Fitting an antibody to the loops and strands of a cysteine peptidase inhibitor

A protein surface that mixes small polar residues, exposed backbone, charges and aromatic rings poses an awkward chemical problem. A binder must cover the nonpolar patches while compensating the polar groups for the water they lose. Such a surface was presented by the target here, an inhibitor of cysteine peptidase from Pseudomonadota, and the binder was an antibody Fv. Nothing was measured at the bench, and all structures and outcomes came from computation.

Target sequence: MSDRVVTRNDQGRTITVQTGDAIVLRIEENLSTGYNWDIAAESGPVLALQHSEHVAATGGLMGCSGMRLLHFVAQAPGSQPIRLQLRRPWDPPNQAIDQFSVTVVVN

Starting design: VH: EVQLVESGGGLVKPGGSLKLSCAASGFTFSDYFMSWVRQSPEKRLEWVAEVINKPGYTYYPDTLTGRFTISRDNAKNTLYLEMTSLRSEDTAMYYCASDNNDSHYWGQGTLVTVSA VL: DIVMTQSPSSLAVSVGEKVTMSCRSSQSLLKESNNNNFLAWFQQKPGQSPKMLIYWASFRLSGVPDRFTGSGSGTDFTLTISSVQAEDLAVYYCKQYYKGFTFGGGTKLEIK

Predicted starting complex, target first:
């Protein structure tokens, strides 16, 4: 079992993993603007979201970004997208200012 | 070195207008969310307006609707606040602030005094 | 609207003492889907503009001394200074960013 790291550079790609693999999505997140990454659809038979966390940049350098980490497990064979929207809690659903997607294929 | 420098404050009579400016340097201005926050003589902080890193995407508290307009000029690295129909309760220090995914900056403020 | 209430309004301590101050919101600031609390802490020293110390309730900005600790969740939040220094003389504000932006009324920390 290995972790597969997904980043902004994977936008629009298809990622292939094996049943039981962990997938960690890392994406930059604002400090205090109120914008945060929402999963448009998290459920499905193929992927399970385990948890979501914010991680501060390490090393004490001001240039390092805060990150959102989303932890999935590939629980069954199949194909499922991961789709995120950058939104505020008080915004209407159609007011995302950024989006991210990948397709995960599990063997 | 990051700087946010506000200007345009002063003494104005009730019903008057002012336009504040905030000159930014030392960072990529177009990547940052920009806002105005004011501090009353009683030291209460209040958010006044925001424009995100896209011109035309502006937000205001309901209590200030229609009197204040925020805008940004990314070519000039400048944020603006146009204030109209000013009232005595608008007397405050007006700060320019910026935010994104790695840093948060404030200017030194410009004083607006609304008095008969 | 979310109302932010800070207590105490002021306190005075000696250098080296531990300080705890409270920030309470009128509704939960926790987004359960990502476990983020939409709260920041700011420090304003005399004659200066505010600066952010803590974001997402418990994360220090780089350069903020580790004697500053943010904690709490939901509606109750705490800023703790484990060993106060003379330069910590300031007013401390919390800010919610779950629905609009609202600051608390501040806690003034004085050094005896």
């Amino acid at each position: 079992m290995s972790d597969r790291v997904v980043t902004r550079n994977d936008q629009g790609r298809t990622i292939t993993v094996q049943t039981g693999d962990a997938i960690v999505l890392r994406i930059e997140e604002n400090l205090s603007t109120g914008y945060n990454w929402d999963i448009a659809a998290e459920s499905g038979p193929v992927l399970a979201l385990q948890h979501s966390e914010h991680v501060a940049a390490t090393g004490g350098l001001m240039g390092c970004s805060g990150m959102r980490l989303l932890h999935f497990v590939a629980q069954a064979p199949g194909s499922q997208p991961i789709r995120l929207q950058l939104r505020r809690p008080w915004d209407p659903p159609n007011q995302a200012i950024d989006q991210f997607s990948v397709t995960v294929v599990v063997n | 070195e990051v700087q946010l420098v506000e200007s345009g404050g002063g003494l104005v009579k009730p019903g008057g207008s002012l336009k504040l400016s905030c000159a930014a340097s030392g960072f990529t201005f177009s990547d940052y969310f920009m806002s105005w926050v004011r501090q009353s003589p009683e030291k209460r902080l209040e958010w006044v307006a925001e424009v995100i890193n896209k011109p035309g995407y502006t937000y205001y508290p309901d209590t200030l609707t229609g009197r204040f307009t925020i805008s940004r000029d990314n070519a000039k690295n400048t944020l603006y606040l146009e204030m109209t129909s000013l009232r005595s309760e608008d007397t405050a220090m007006y700060y320019c602030a910026s935010d994104n995914n790695d840093s948060h900056y404030w200017g030194q403020g410009t004083l607006v005094t609304v008095s008969a | 609207d979310i109302v932010m209430t800070q207590s105490p309004s002021s306190l005075a301590v000696s250098v080296g003492e531990k300080v705890t101050m409270s920030c309470r919101s009128s509704q939960s600031l926790l987004k359960e889907s990502n476990n983020n609390n939409f709260l920041a802490w700011f420090q304003q020293k005399p004659g200066q503009s505010p600066k952010m110390l803590i974001y997402w309730a418990s994360f220090r900005l780089s350069g903020v001394p580790d004697r500053f600790t943010g904690s709490g969740s939901g509606t109750d939040f705490t800023l703790t200074i484990s060993s106060v220094q003379a330069e910590d003389l300031a007013v401390y504000y919390c800010k919610q960013y779950y629905k609009g932006f609202t600051f608390g009324g501040g806690t003034k920390l004085e050094i005896k």

Binder residues carry the prefix H: for the heavy chain or L: for the light chain, and are numbered sequentially along each chain. Residues without a prefix belong to the target. Each candidate was built on, and compared with, the best design so far, called the working design.

The L:Tyr97Leu variant was predicted to bind about as well as the starting design. In CDR-L3, the tyrosine had hydrogen-bonded to the backbone of Leu31 and rested against Ser32. Leucine gave up that bond but lay along Ser32, Thr33 and Gly34, while H:His104 gained a bond to Ser32. These exchanges may have balanced, and the tyrosine was kept.

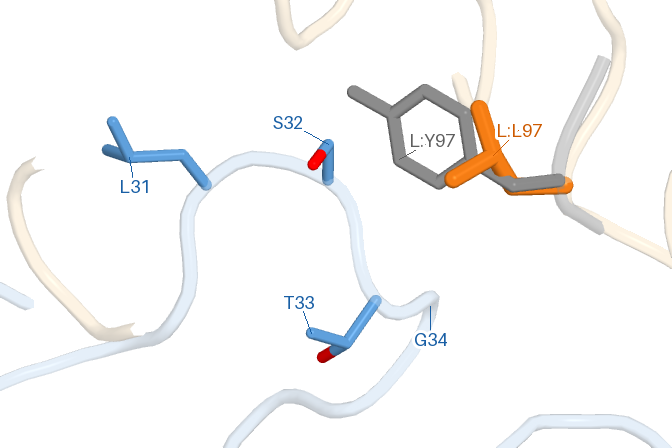
L:Tyr97Leu beside Leu31, Ser32, Thr33 and Gly34, with the old side chain gray, the new one orange and target residues blue. Each close-up shows one of several predicted models, with close polar atoms joined by dashes; some don't hold up in repeat predictions, and the text doesn't count them.

With L:Asn34Gly + L:Lys99Tyr, the modelled binding was looser. The CDR-L1 asparagine had hydrogen-bonded to the target's Asn36 and Arg68, whereas glycine only grazed Ser52. The new CDR-L3 tyrosine settled against Trp90, but the pose shifted and H:Asp99 lost its hold on Ser32 and Thr33. Neither substitution could be blamed alone, and both were discarded.

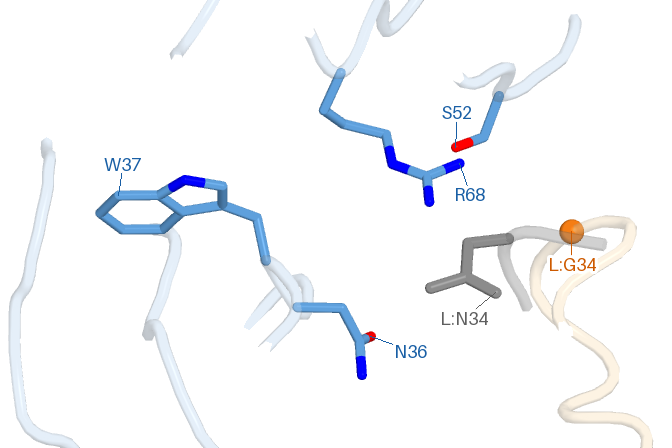
L:Asn34Gly with the target's Asn36, Trp37, Ser52 and Arg68.

For H:Ile52Leu, the computed verdict was neutral. This CDR-H2 isoleucine had leaned on Ile97, and leucine reached Tyr35 as well. The two isomers apparently served this nonpolar patch equally well, and the working design stayed unchanged.

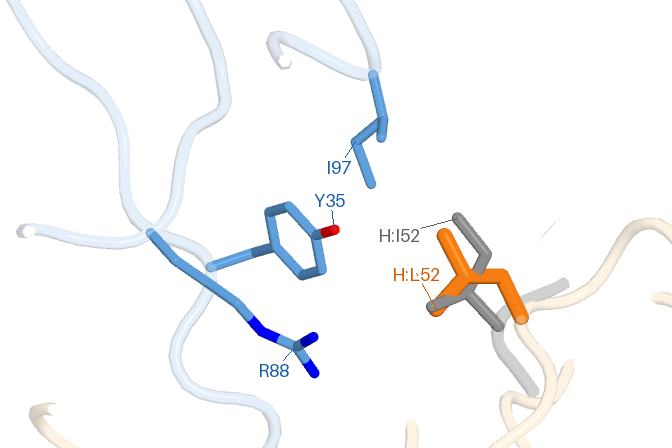
H:Ile52Leu with Tyr35, Arg88 and Ile97.

Given L:Tyr55Met, the antibody was expected to bind far worse. This framework tyrosine had lain against Leu31 and His54, and with methionine no reliable arrangement of the complex emerged. A flexible chain was plausibly a poor replacement for a broad, rigid ring, and the candidate was dropped.

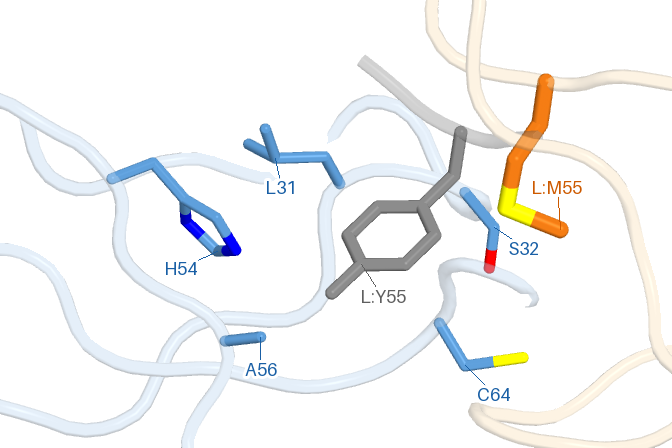
L:Tyr55Met with Leu31, Ser32, His54, Ala56 and Cys64.

On introducing L:Asn36Leu + L:Gly100Leu, predicted binding improved. In CDR-L1, leucine surrendered a hydrogen bond to Arg68 and made only glancing contacts. In CDR-L3, leucine packed against Trp90, which glycine had scarcely reached, and L:Trp56 also gained a bond to the Leu31 backbone. Covering the indole of Trp90 was a reasonable explanation, although the substitutions were not separated. Both entered the working design.

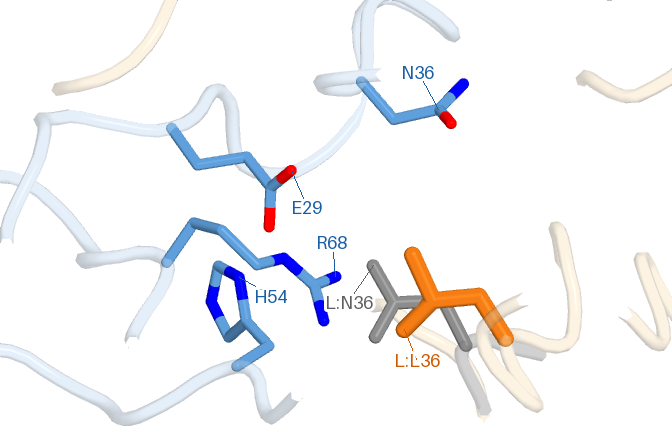
L:Asn36Leu with the target's Glu29, Asn36, His54 and Arg68.

The L:Tyr98Pro + L:Phe101His variant was predicted to bind far more weakly than the working design. These CDR-L3 rings had covered Pro89 and Trp90, respectively, and without them the complex could not be placed with confidence. Proline may have distorted the loop, or histidine may have been too polar a partner for tryptophan. The pair was rejected.

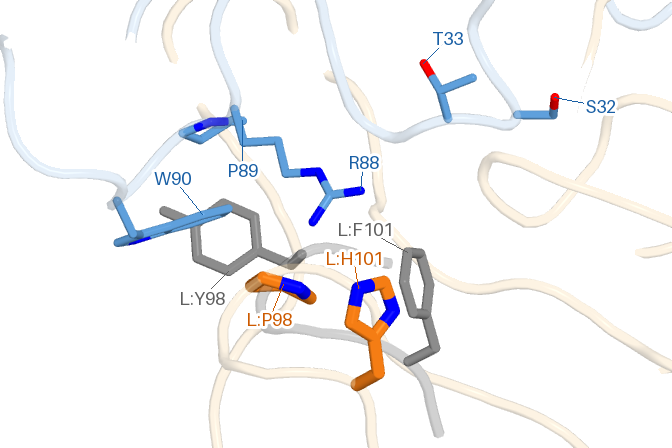
L:Tyr98Pro + L:Phe101His with Ser32, Thr33, Arg88, Pro89 and Trp90.

With H:Tyr57Arg, the modelled binding was tighter. The CDR-H2 tyrosine had only brushed Gln95. Arginine formed a salt bridge with Asp91 and hydrogen bonds to Tyr35 and the Gln95 backbone, while neighbouring H:Tyr59 came to rest on Asp91. A long cationic side chain seemed to suit this polar, acidic spot, though new contacts alone did not establish the cause. The substitution was carried forward.

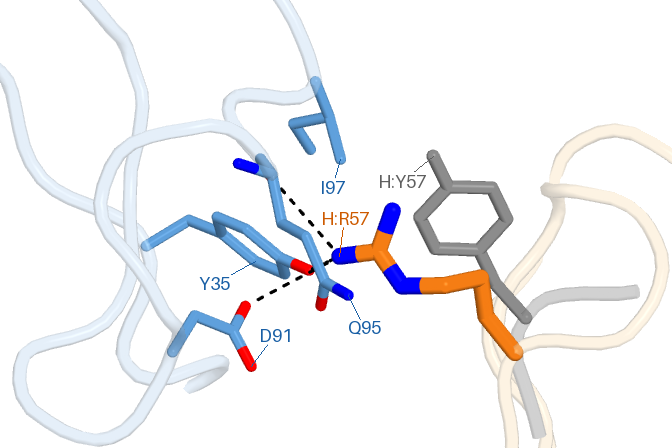
H:Tyr57Arg with Tyr35, Asp91, Gln95 and Ile97.

For H:Ile52Leu + H:Asn101Gly, the computed verdict was a loss. Position 52 made only marginal contacts with either residue. In CDR-H3, glycine preserved a backbone bond to Leu31 but lost the asparagine's hydrogen bond and packing with Ser65, and H:Arg57 also let go of Tyr35. Since H:Ile52Leu alone had been neutral, glycine was the likelier cause, although that comparison came from an earlier design. Neither was retained.

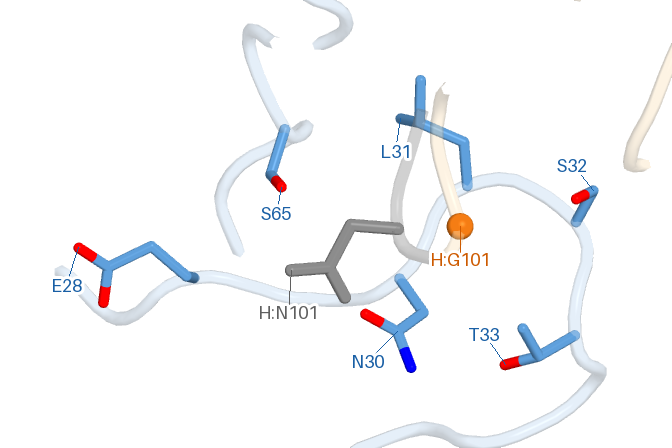
H:Asn101Gly with Glu28, Asn30, Leu31, Ser32, Thr33 and Ser65.

Given L:Phe59Leu + L:Phe101Leu, the antibody was expected to bind worse. L:Phe59 in CDR-L2 had spanned His54, Val55 and Ala56, of which leucine reached only His54. At position 101, leucine had no lasting contact with Trp90. Both replacements remained hydrophobic, so reduced reach probably mattered, but their shares of the loss were unresolved. The phenylalanines stayed.

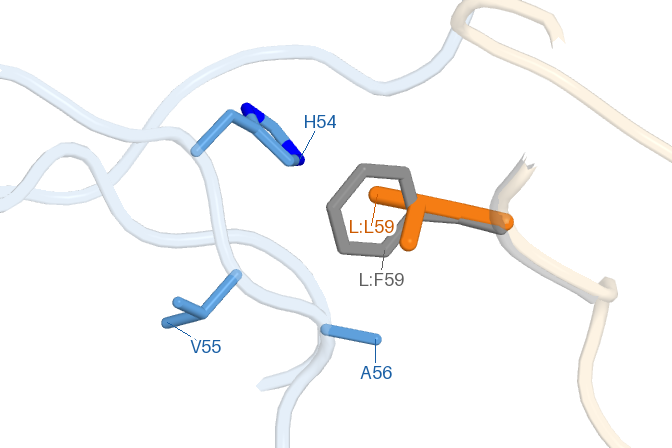
L:Phe59Leu with His54, Val55 and Ala56.

On introducing H:Asn100Lys, predicted binding improved. By this stage the CDR-H3 asparagine had no stable contact with the target, and lysine merely grazed Gly63. Hydrogen bonds from H:Arg57 to the Gln95 backbone and from H:Asn101 to Ser65 disappeared. The contacts did not explain the gain, but the lysine joined the working design.

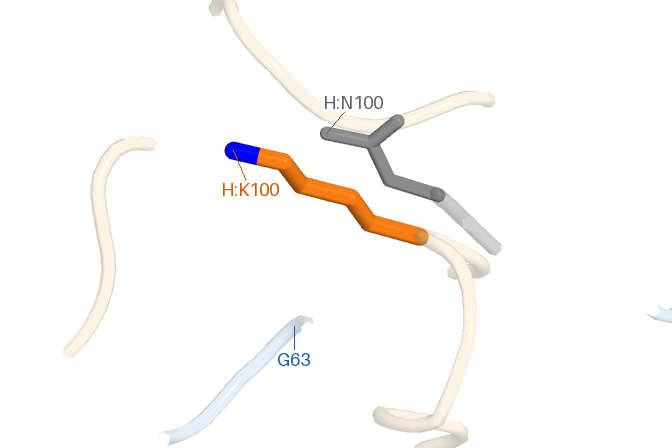
H:Asn100Lys with Gly63.

The L:Leu36Met variant and the working design were predicted to bind about equally. Methionine lay against His54 and Arg68, which the CDR-L1 leucine had only skimmed. The extra contact may have been offset by the cost of ordering a more flexible side chain, and leucine was kept.

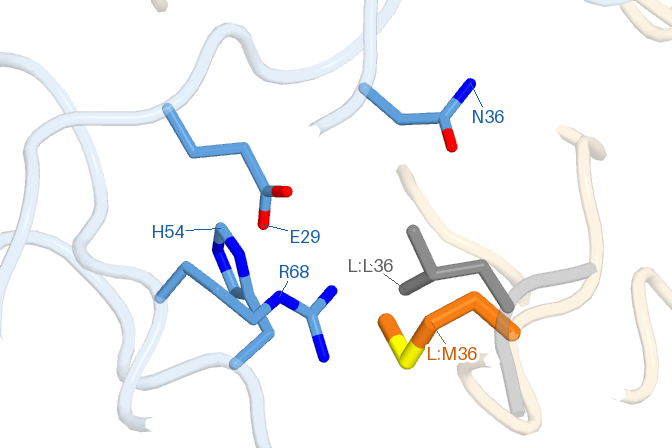
L:Leu36Met with the target's Glu29, Asn36, His54 and Arg68.

With H:Ser103Thr, the modelled binding was essentially unchanged. Both residues hydrogen-bonded from CDR-H3 to the backbone of Gly63. Threonine retained the hydroxyl, and its additional methyl group apparently neither helped nor hindered. Serine remained.

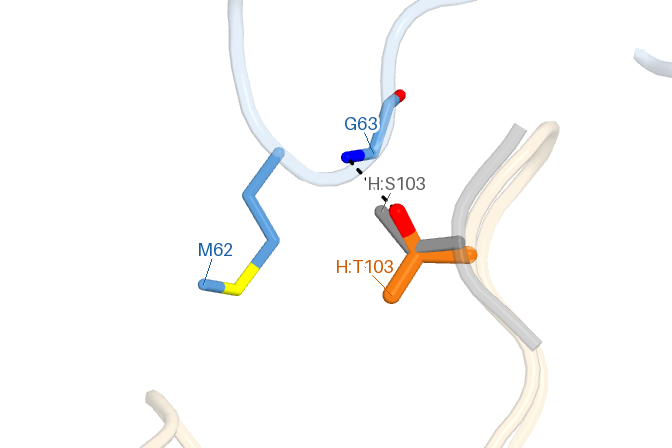
H:Ser103Thr with Met62 and Gly63.

For H:Arg57Ile, the computed verdict was neutral. Isoleucine made no persistent target contact, abandoning the salt bridge to Asp91 and the bonds to Tyr35 and Gln95, while H:Lys100 moved onto Gly63. This qualified the earlier result at position 57. Arginine's polar bonds may have done little more than repay the cost of shedding water, and its advantage over tyrosine may have come partly from removing the ring. Arginine was kept, but evidently was not essential.

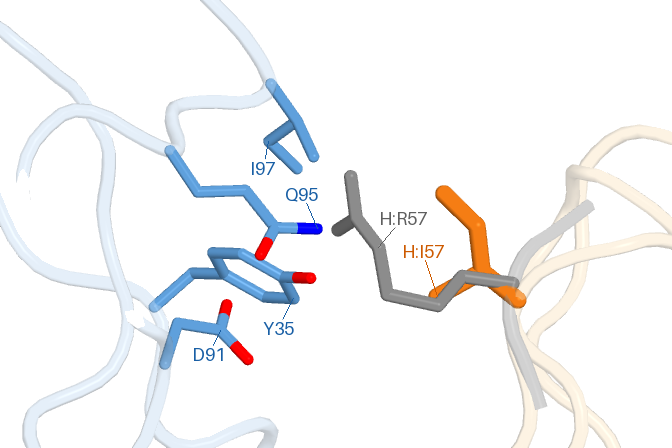
H:Arg57Ile with Tyr35, Asp91, Gln95 and Ile97.

Given L:Tyr55Ile, the antibody was expected to bind far worse. Isoleucine touched Ser32 in place of Leu31, and bonds were lost elsewhere, including those from H:Asp102 to Cys64 and from L:Asn34 to Arg68. Methionine had also fared badly here, so hydrophobicity alone seemed insufficient. The tyrosine, whose shape may have helped seat both chains, was retained.

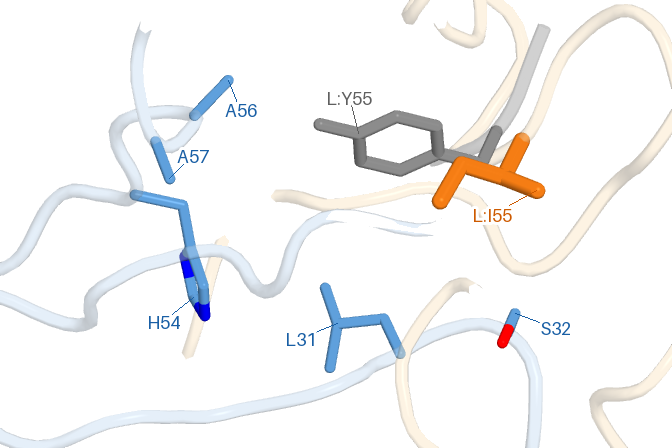
L:Tyr55Ile with Leu31, Ser32, His54, Ala56 and Ala57.

On introducing H:Tyr105Arg, predicted binding held steady. The CDR-H3 tyrosine had rested on Met62, whereas arginine found no consistent partner. Although aromatic rings often pair well with methionine, this contact appeared to contribute little. The substitution was not adopted.

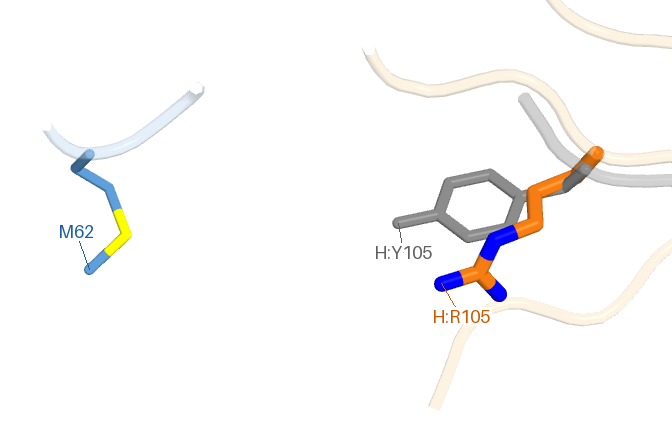
H:Tyr105Arg with Met62.

The L:Phe38Leu variant was predicted to bind far more weakly than the working design. The CDR-L1 ring had bridged the target's Gly34, Asn36 and Pro89, and leucine kept only Pro89. Hydrogen bonds from L:Lys31 to Asn36, L:Asn34 to Arg68 and L:Trp56 to Asn30 were also lost. A flat ring can lie close over glycine, and this one probably supported the surrounding polar network. It was kept.

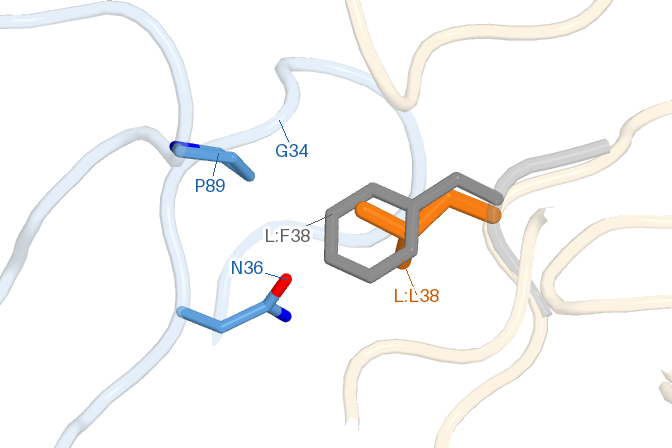
L:Phe38Leu with the target's Gly34, Asn36 and Pro89.

The best design overall therefore carried H:Tyr57Arg + H:Asn100Lys + L:Asn36Leu + L:Gly100Leu. It was predicted to bind far better than the starting design, with a confidently modelled interface.

Final design: VH: EVQLVESGGGLVKPGGSLKLSCAASGFTFSDYFMSWVRQSPEKRLEWVAEVINKPGRTYYPDTLTGRFTISRDNAKNTLYLEMTSLRSEDTAMYYCASDKNDSHYWGQGTLVTVSA VL: DIVMTQSPSSLAVSVGEKVTMSCRSSQSLLKESNNLNFLAWFQQKPGQSPKMLIYWASFRLSGVPDRFTGSGSGTDFTLTISSVQAEDLAVYYCKQYYKLFTFGGGTKLEIK

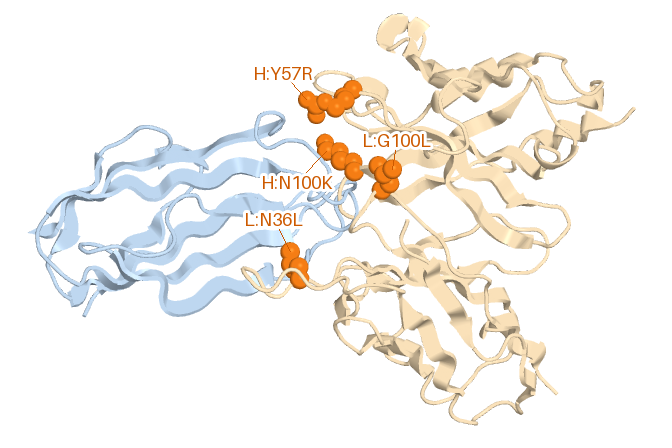
The whole final complex, with the target pale blue, the binder pale orange and side chains that differ from the start as orange spheres.

For this target, the predictions favored light-chain aromatic rings over the loop from Leu31 to Gly34 and around Pro89 and Trp90. The clearest cases were L:Tyr55 on Leu31 and L:Phe38 across Gly34, Asn36 and Pro89, where aliphatic replacements brought large losses. Evidence from paired substitutions also supported rings at L:Tyr98, L:Phe101 and L:Phe59, and nonpolar bulk at L:Leu100 against Trp90.

Around these rings, the predictions favored keeping polar side chains at L:Asn34 and H:Asn101, since each pair that placed glycine at one of them lost ground. The salt bridges from H:Glu50 to Arg88 and from L:Lys31 to Asp38 appeared in both the starting and final designs but were never tested directly. Lysine was preferred to asparagine at H:100, and arginine or isoleucine appeared preferable to tyrosine at H:57. Positions H:52, H:103, H:105, L:36 and L:97 tolerated the single substitutions tried. The main thing to avoid, by these predictions, was exchanging a ring at L:55 or L:38 for a merely hydrophobic side chain, while a higher number of contacts was no assurance of improvement.